# Minibinder variants against a Paenibacillaceae Xre family transcriptional regulator

Target sequence: MIGAQLRKLRKKSGWTQEQLAAKLNVAKSTISQYENNINEPDLQMLVQMANLFNVSVDYLLGREMYDQAQAGKAEPNIRERLTEEETAYLDESLKLYRKWIAKRKES

Starting binder: SMTPEELMEEIVKAVMEDDEERIRRLARELADKLKKIPVKEGQKPYKKVLDILGFLLDKDDEEQYEKTKEEVKELARTGKINELLDFLKSLQ

This is the structural model for those sequences.
Amino acid sequence: MIGAQLRKLRKKSGWTQEQLAAKLNVAKSTISQYENNINEPDLQMLVQMANLFNVSVDYLLGREMYDQAQAGKAEPNIRERLTEEETAYLDESLKLYRKWIAKRKES
Amino acid sequence: SMTPEELMEEIVKAVMEDDEERIRRLARELADKLKKIPVKEGQKPYKKVLDILGFLLDKDDEEQYEKTKEEVKELARTGKINELLDFLKSLQ
Repeated sequence: MIGAQLRKLRKKSGWTQEQLAAKLNVAKSTISQYENNINEPDLQMLVQMANLFNVSVDYLLGREMYDQAQAGKAEPNIRERLTEEETAYLDESLKLYRKWIAKRKES
Repeated sequence: SMTPEELMEEIVKAVMEDDEERIRRLARELADKLKKIPVKEGQKPYKKVLDILGFLLDKDDEEQYEKTKEEVKELARTGKINELLDFLKSLQ
């Protein structure tokens, strides 16, 4: 359930919905819709959120019980049911996002 | 079960009565019902409905909740709520 996890991470970071919206370049209402499960973020937005909070996408989706960045090198032992297509989509989205970030640092 | 239009009408009534429990319950019901209906992107009334529902359901931003209630009252007072009701009726 992504809405609850997003709200938890936002509150843990000490941010208002407006501040989170600014960091993700979306409207405050969009954050409210995500947190209340009215709309779902697309995969690119999920990747942005994961990077912003320094957590895995799986943690953001509630598929992991702990933050991998805080847990160091421990691999999550969660049985996930991502399809091969979903996994491939996420991998490509991450690849594109990382290229975008690298270009931004070069400028 | 109520249609999306009927649910929005009941939300307006609940707002006028300042019945927070009923507002949130109806807002959740309408939001869940709309999630199951394919709607073309870019429709301004749809976006406004989703914005209203999000802010009414938010338990952590009381200021935004109160502002949204006042907006619903204003939409009802000016008759602009009918644009949202007509859109929701079209989803049947």

Every structure and binding effect described here is a computed prediction, not a measurement.

## 1. R28→H, F55→H, L57→Y

Binder R28, in helix 2, hydrogen-bonds to the backbone of target N36. In helix 3, F55 rests on target K28, S29 and S32, and L57 on target N36 and I38. Predicted affinity falls sharply relative to the starting design, which remains the incumbent. No reliable bound structure emerges, and with three contacts altered together, the cause is unresolved.

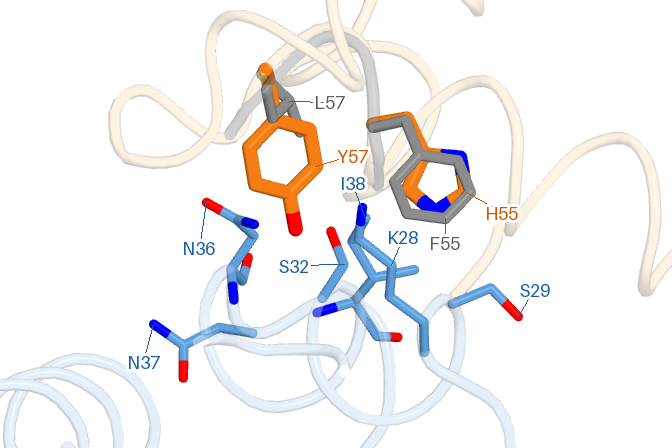
F55→H and L57→Y overlaid on the earlier pose near target K28, S32 and I38, with old side chains gray, new ones orange and target residues blue. Here and below, any dashes link polar atoms that lie close in one sampled model; a bond that most other predictions lack is treated as absent in the text.

## 2. K59→D

Binder K59, in the loop after helix 3, has no stable target contact. The mutation likely favors complex formation strongly, and this variant becomes the incumbent. D59 only grazes target R7, but binder D58 takes over the R7 salt bridge from D60 and gains a hydrogen bond to target N36. Binder L50 also reaches target Q33. A more acidic loop probably suits the target's basic R7, R10 and K11.

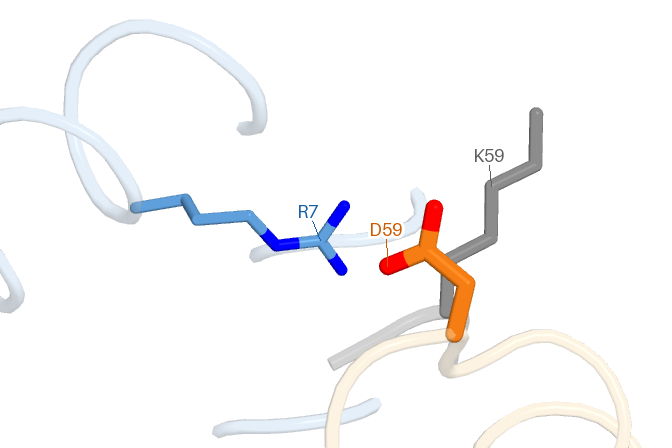
K59→D beside target R7.

## 3. M16→A, G54→A, D58→N

Binder M16, in helix 1, has no lasting target contact. The backbone of G54, in helix 3, hydrogen-bonds to target S32 and N36, while D58 pairs with target R7 and hydrogen-bonds to Q17, S32 and N36. With these mutations, the binder is expected to underperform the incumbent. A54 adds packing on target S32 and Q33 but loses the N36 bond. N58 keeps its hydrogen bonds without the salt bridge, so lost charge is a plausible, unisolated cause.

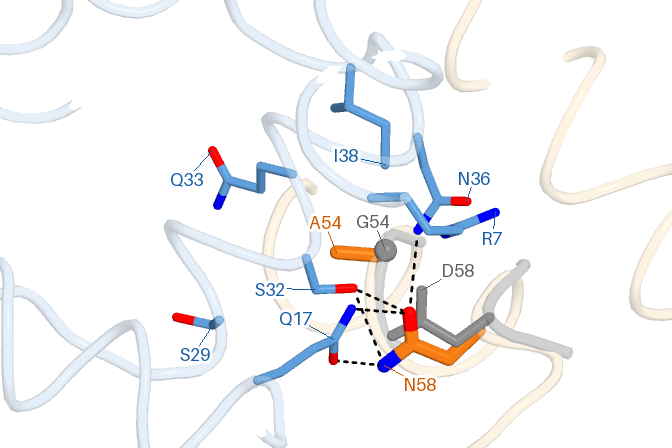
D58→N and G54→A near target R7, Q17, S32 and N36.

## 4. A31→V

Binder A31, in helix 2, lies against target I38. Set against the incumbent, the variant's predicted binding is inferior. Valine still meets I38, but binder K35 loses a salt bridge to target E40 and binder L50 leaves target Q33. The extra bulk may displace neighboring contacts.

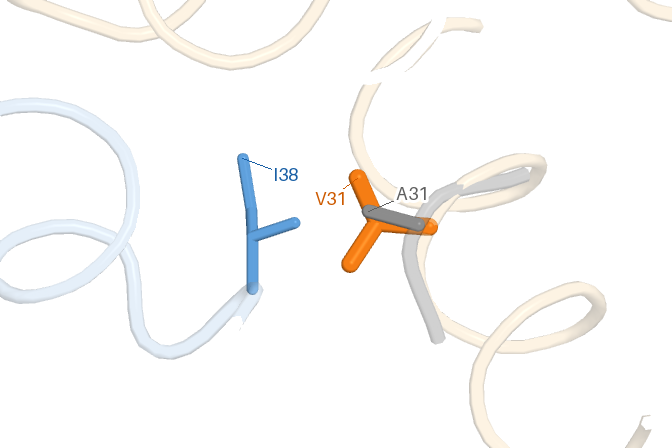
A31→V beside target I38.

## 5. L50→K, L53→M, G54→A

In binder helix 3, L50 touches target Q33 and I38, L53 skims I38, and G54 bonds to S32 and N36 through its backbone. The variant should bind more avidly than the incumbent, and it takes its place. K50 retains only I38, M53 now packs against I38, and A54 adds packing on S32 and Q33 while keeping both bonds. A snugger helix face may explain the shared gain. Alanine at 54, also present in variant 3, is evidently compatible with improvement.

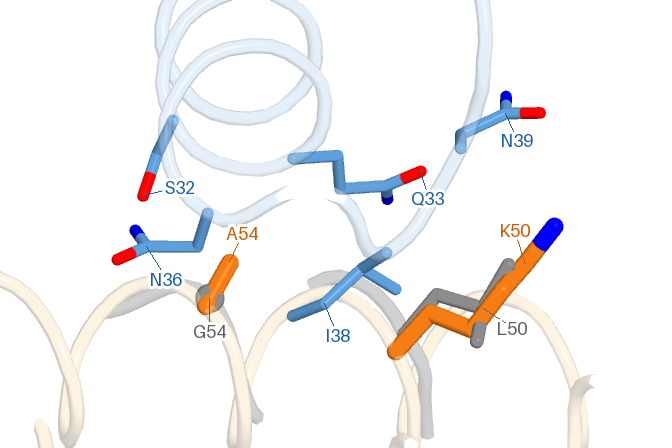
G54→A and L50→K near target S32, Q33, N36 and I38.

## 6. F55→Y, D58→I, Q64→L

Binder F55 covers target K28, S29 and S32, D58 hydrogen-bonds to target Q17, S32 and N36, and Q64, in helix 4, hydrogen-bonds to target K28. Computed affinity drops far below the incumbent's. The binding mode becomes uncertain. Isoleucine and leucine side chains cannot form those hydrogen bonds, which may matter, though tyrosine could also contribute.

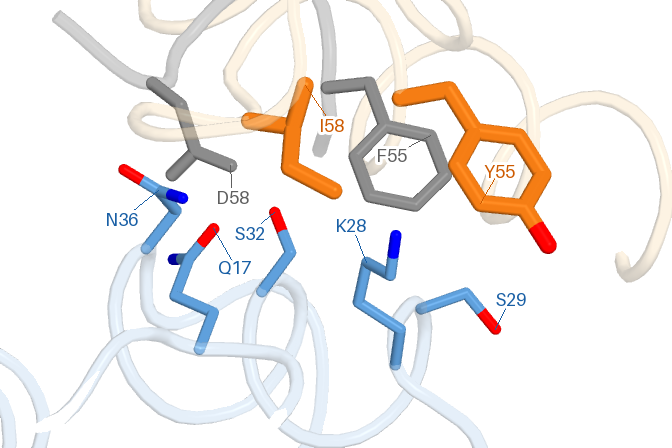
D58→I and F55→Y with target Q17, K28, S32 and N36.

## 7. K35→N, M53→H, D61→P

Binder K35, in helix 2, engages target E40 and the N37 backbone. M53 contacts target I38, and loop residue D61 pairs with target K28. These mutations likely disfavor complex formation strongly. The model settles on no dependable placement. Lost salt bridges, a more polar neighbor for I38 and a proline-constrained loop are all possible causes.

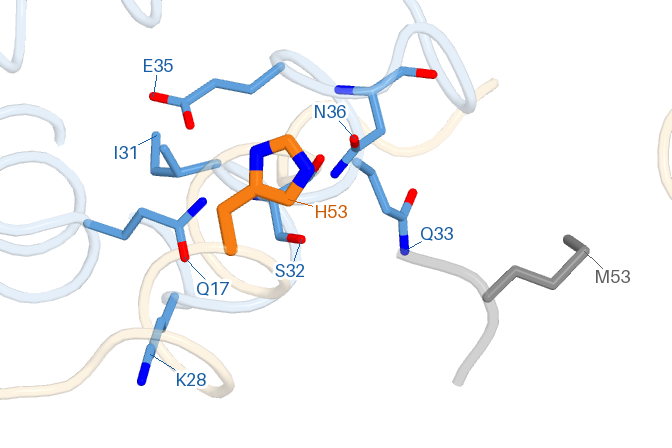
M53→H overlaid on the earlier pose, with target S32, Q33 and N36.

## 8. K50→E, D51→G

Binder K50 leans on target I38, and its helix 3 neighbor D51 hydrogen-bonds to target S29 and Q33. With both mutations included, the binder is predicted to trail the incumbent badly. Its position on the target is poorly defined. Glycine removes the bonding side chain and may loosen the helix, while glutamate puts negative charge by a hydrophobic residue.

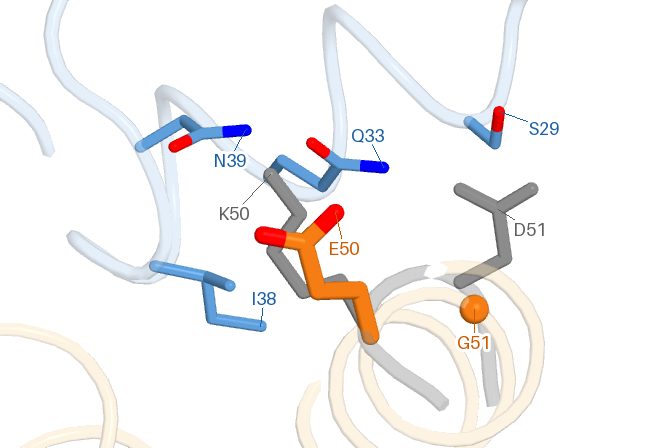
K50→E and D51→G with target S29, Q33 and I38.

## 9. K47→Y, F55→L, D61→R

Binder K47, in helix 3, brushes target S29 and Q33, while F55 and D61 both engage target K28. Compared with the incumbent, modelled binding is far inferior. No trustworthy complex results. Arginine would face a like charge at K28 and leucine offers less surface than phenylalanine, but neither effect is tested alone.

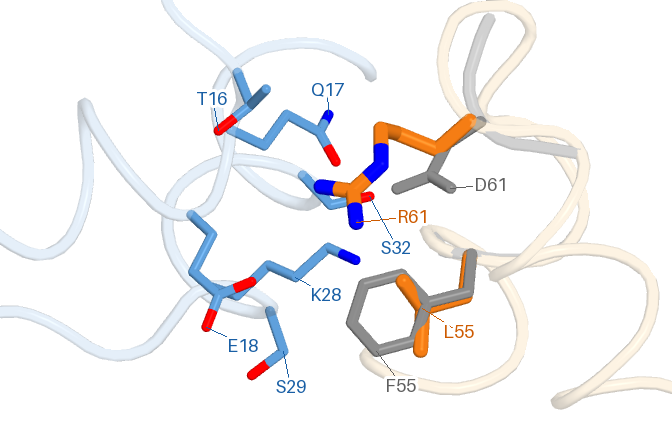
F55→L and D61→R overlaid on the earlier pose near target K28, S29 and S32.

## 10. K50→S, D58→T

Binder K50 contacts target I38, and D58 bonds to target Q17, S32 and N36. The variant should bind much less avidly than the incumbent. S50 scarcely reaches Q33 and I38, while T58 keeps Q17 and S32 but loses N36. Reduced packing at 50 and the loss of the carboxylate at 58 may both contribute.

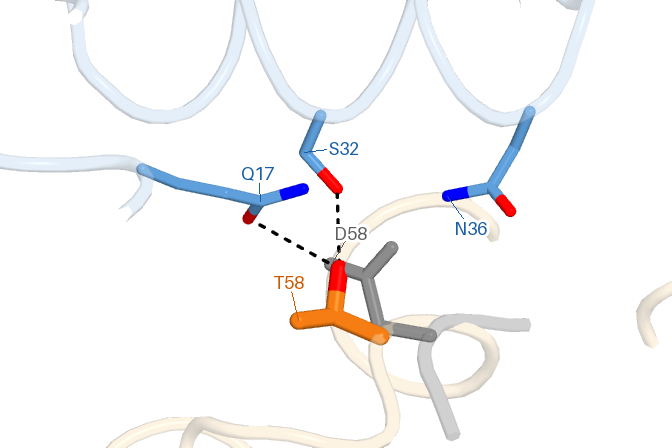
D58→T with target Q17, S32 and N36.

## 11. K35→Q, K47→R, L57→I

Binder K35 engages target N37 and E40, K47 grazes target S29 and Q33, and L57 rests on target N36. Predicted affinity stays about level, and the incumbent is retained. Q35 gives up E40 but bonds to the backbones of N37 and I38, R47 makes no consistent contact, and I57 covers N36 and I38. Gains and losses appear to cancel.

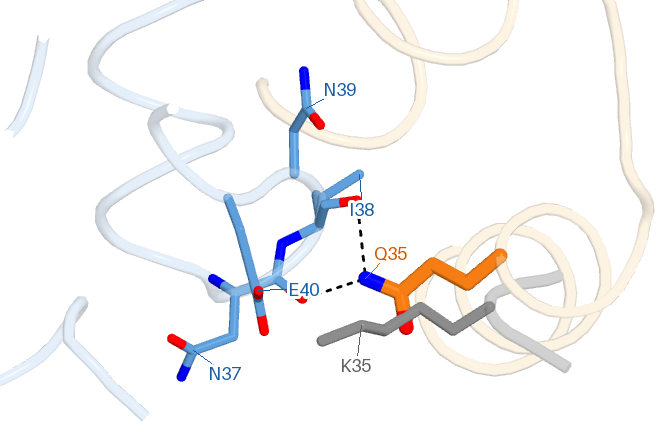
K35→Q with target N37, I38 and E40.

## 12. A31→L

Binder A31 sits against target I38. This mutation likely disfavors complex formation by a wide margin. Leucine still touches I38, and binder D59 gains a salt bridge to target R7. However, binder K35, K50 and A54 lose their respective links to target E40, I38 and S32. As with valine, added volume seems to push the interface out of register.

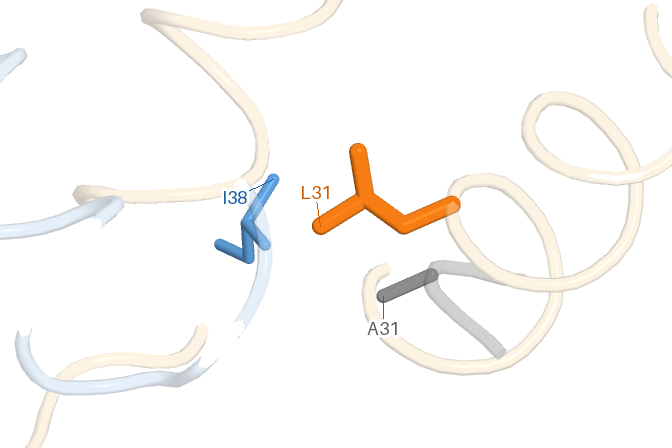
A31→L beside target I38.

## 13. A31→I, M53→I

Binder A31 and M53 both contact target I38. Carrying these mutations, the binder is expected to underperform the incumbent. I31 keeps its contact, I53 nearly loses it, and binder K35 again parts from target E40. This fits crowding at 31, although weaker packing at 53 may share the cost.

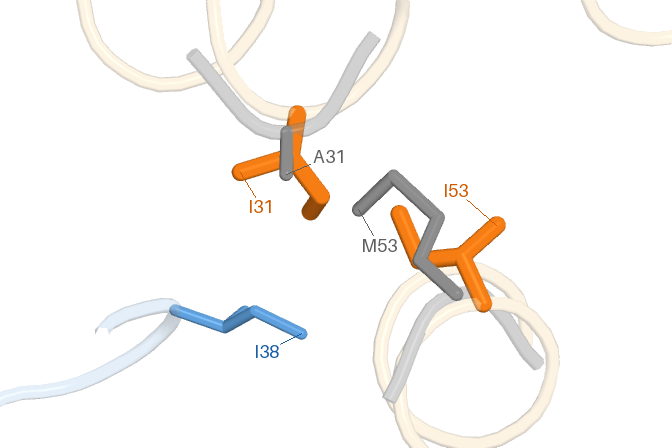
A31→I and M53→I beside target I38.

## 14. K35→H, A54→F, D58→T

Binder K35 engages target N37 and E40, A54 nestles against target S32 and Q33, and D58 bonds to target Q17, S32 and N36. Against the incumbent, computed binding is markedly inferior. No convincing arrangement is found. Phenylalanine probably cannot fit where the binder backbone approaches so closely, though the other mutations confound this reading.

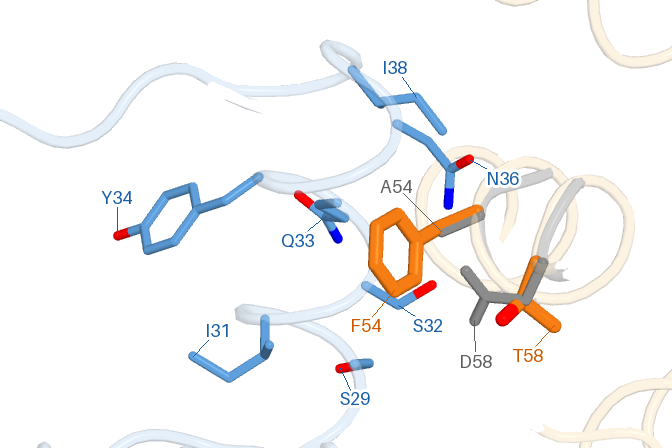
A54→F and D58→T overlaid on the earlier pose near target S32, Q33 and N36.

## 15. K47→E

Binder K47 lightly touches target S29 and Q33. The variant should bind about as avidly as the incumbent, which stays. E47 merely brushes Q33, and tolerance of a charge reversal suggests a peripheral position.

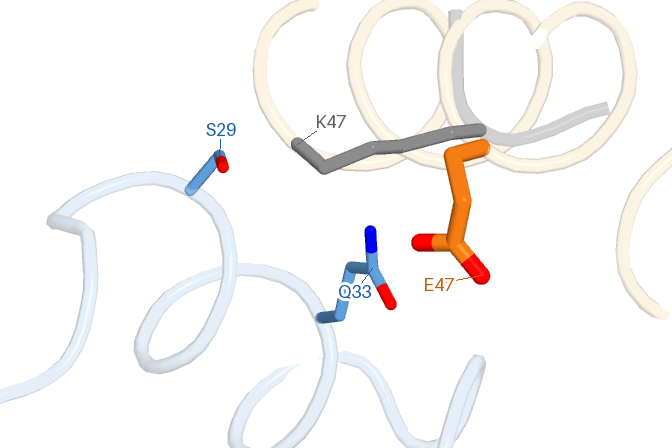
K47→E near target S29 and Q33.

## 16. K50→I, D51→E

Binder K50 contacts target I38, and D51 hydrogen-bonds to target S29 and Q33. Predicted affinity rises, making this variant the incumbent. I50 spans Q33 and I38, while E51 rests on S29 without those hydrogen bonds. Binder L57 gains target I38 and D59 pairs with target R7, though A54 loses its packing and K35 its salt bridge. Better hydrophobic coverage of I38 may outweigh the losses, but neither mutation is isolated.

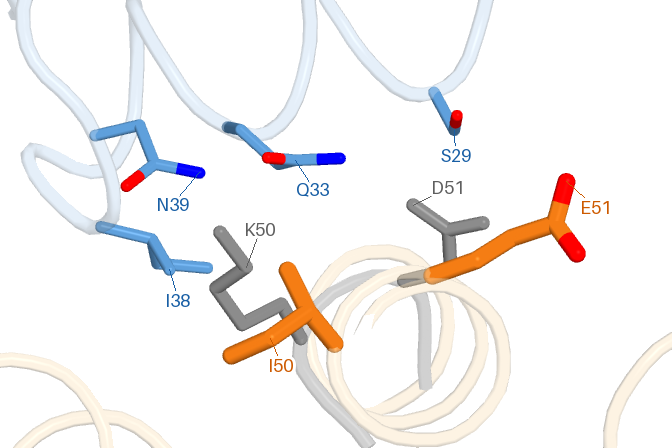
K50→I and D51→E with target S29, Q33 and I38.

## The resulting design

Variant 16 is the best overall, carrying L50→I, D51→E, L53→M, G54→A and K59→D relative to the start. Its interface is modelled with confidence, and its predicted binding is far stronger than the starting design's.

Final binder: SMTPEELMEEIVKAVMEDDEERIRRLARELADKLKKIPVKEGQKPYKKVIEIMAFLLDDDDEEQYEKTKEEVKELARTGKINELLDFLKSLQ

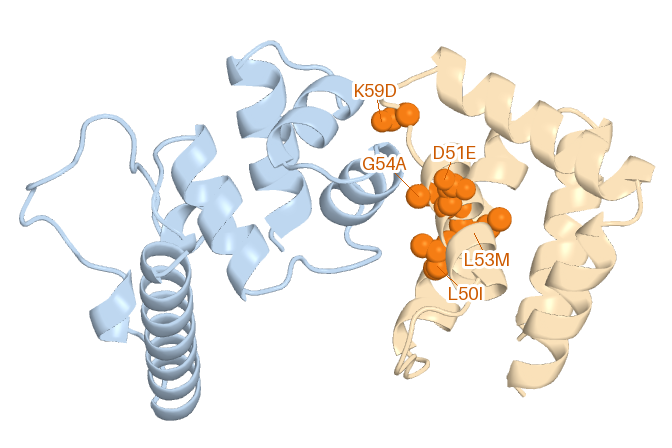
The final complex, with the target pale blue, the binder pale orange and side chains that differ from the start as orange spheres.

## What this target wants

The predictions favor an acidic binder loop at 58–61, facing target R7, R10, K11 and K28. Aspartate at 59 gives the only gain traced to a single mutation. D58 also bonds to target Q17, S32 and N36, and every variant replacing it or D61 fares worse, always alongside other mutations.

Around target I38, they favor alanine at binder 31, isoleucine at 50 and leucine or isoleucine at 57. Methionine at 53 and glutamate at 51 each arrive in improved variants, without separate tests. Binder 54 appears to need a small residue so that its backbone can reach target S32. F55 and Q64 against target K28, and R28 against target N36, are worth keeping, though the evidence is indirect.

Binder 47 tolerates either charge, and the salt bridge from binder K35 to target E40 appears dispensable. The changes to avoid are added bulk at 31 and, less certainly, a large ring at 54, serine or glutamate at 50, glycine at 51 and any loss of negative charge from the loop.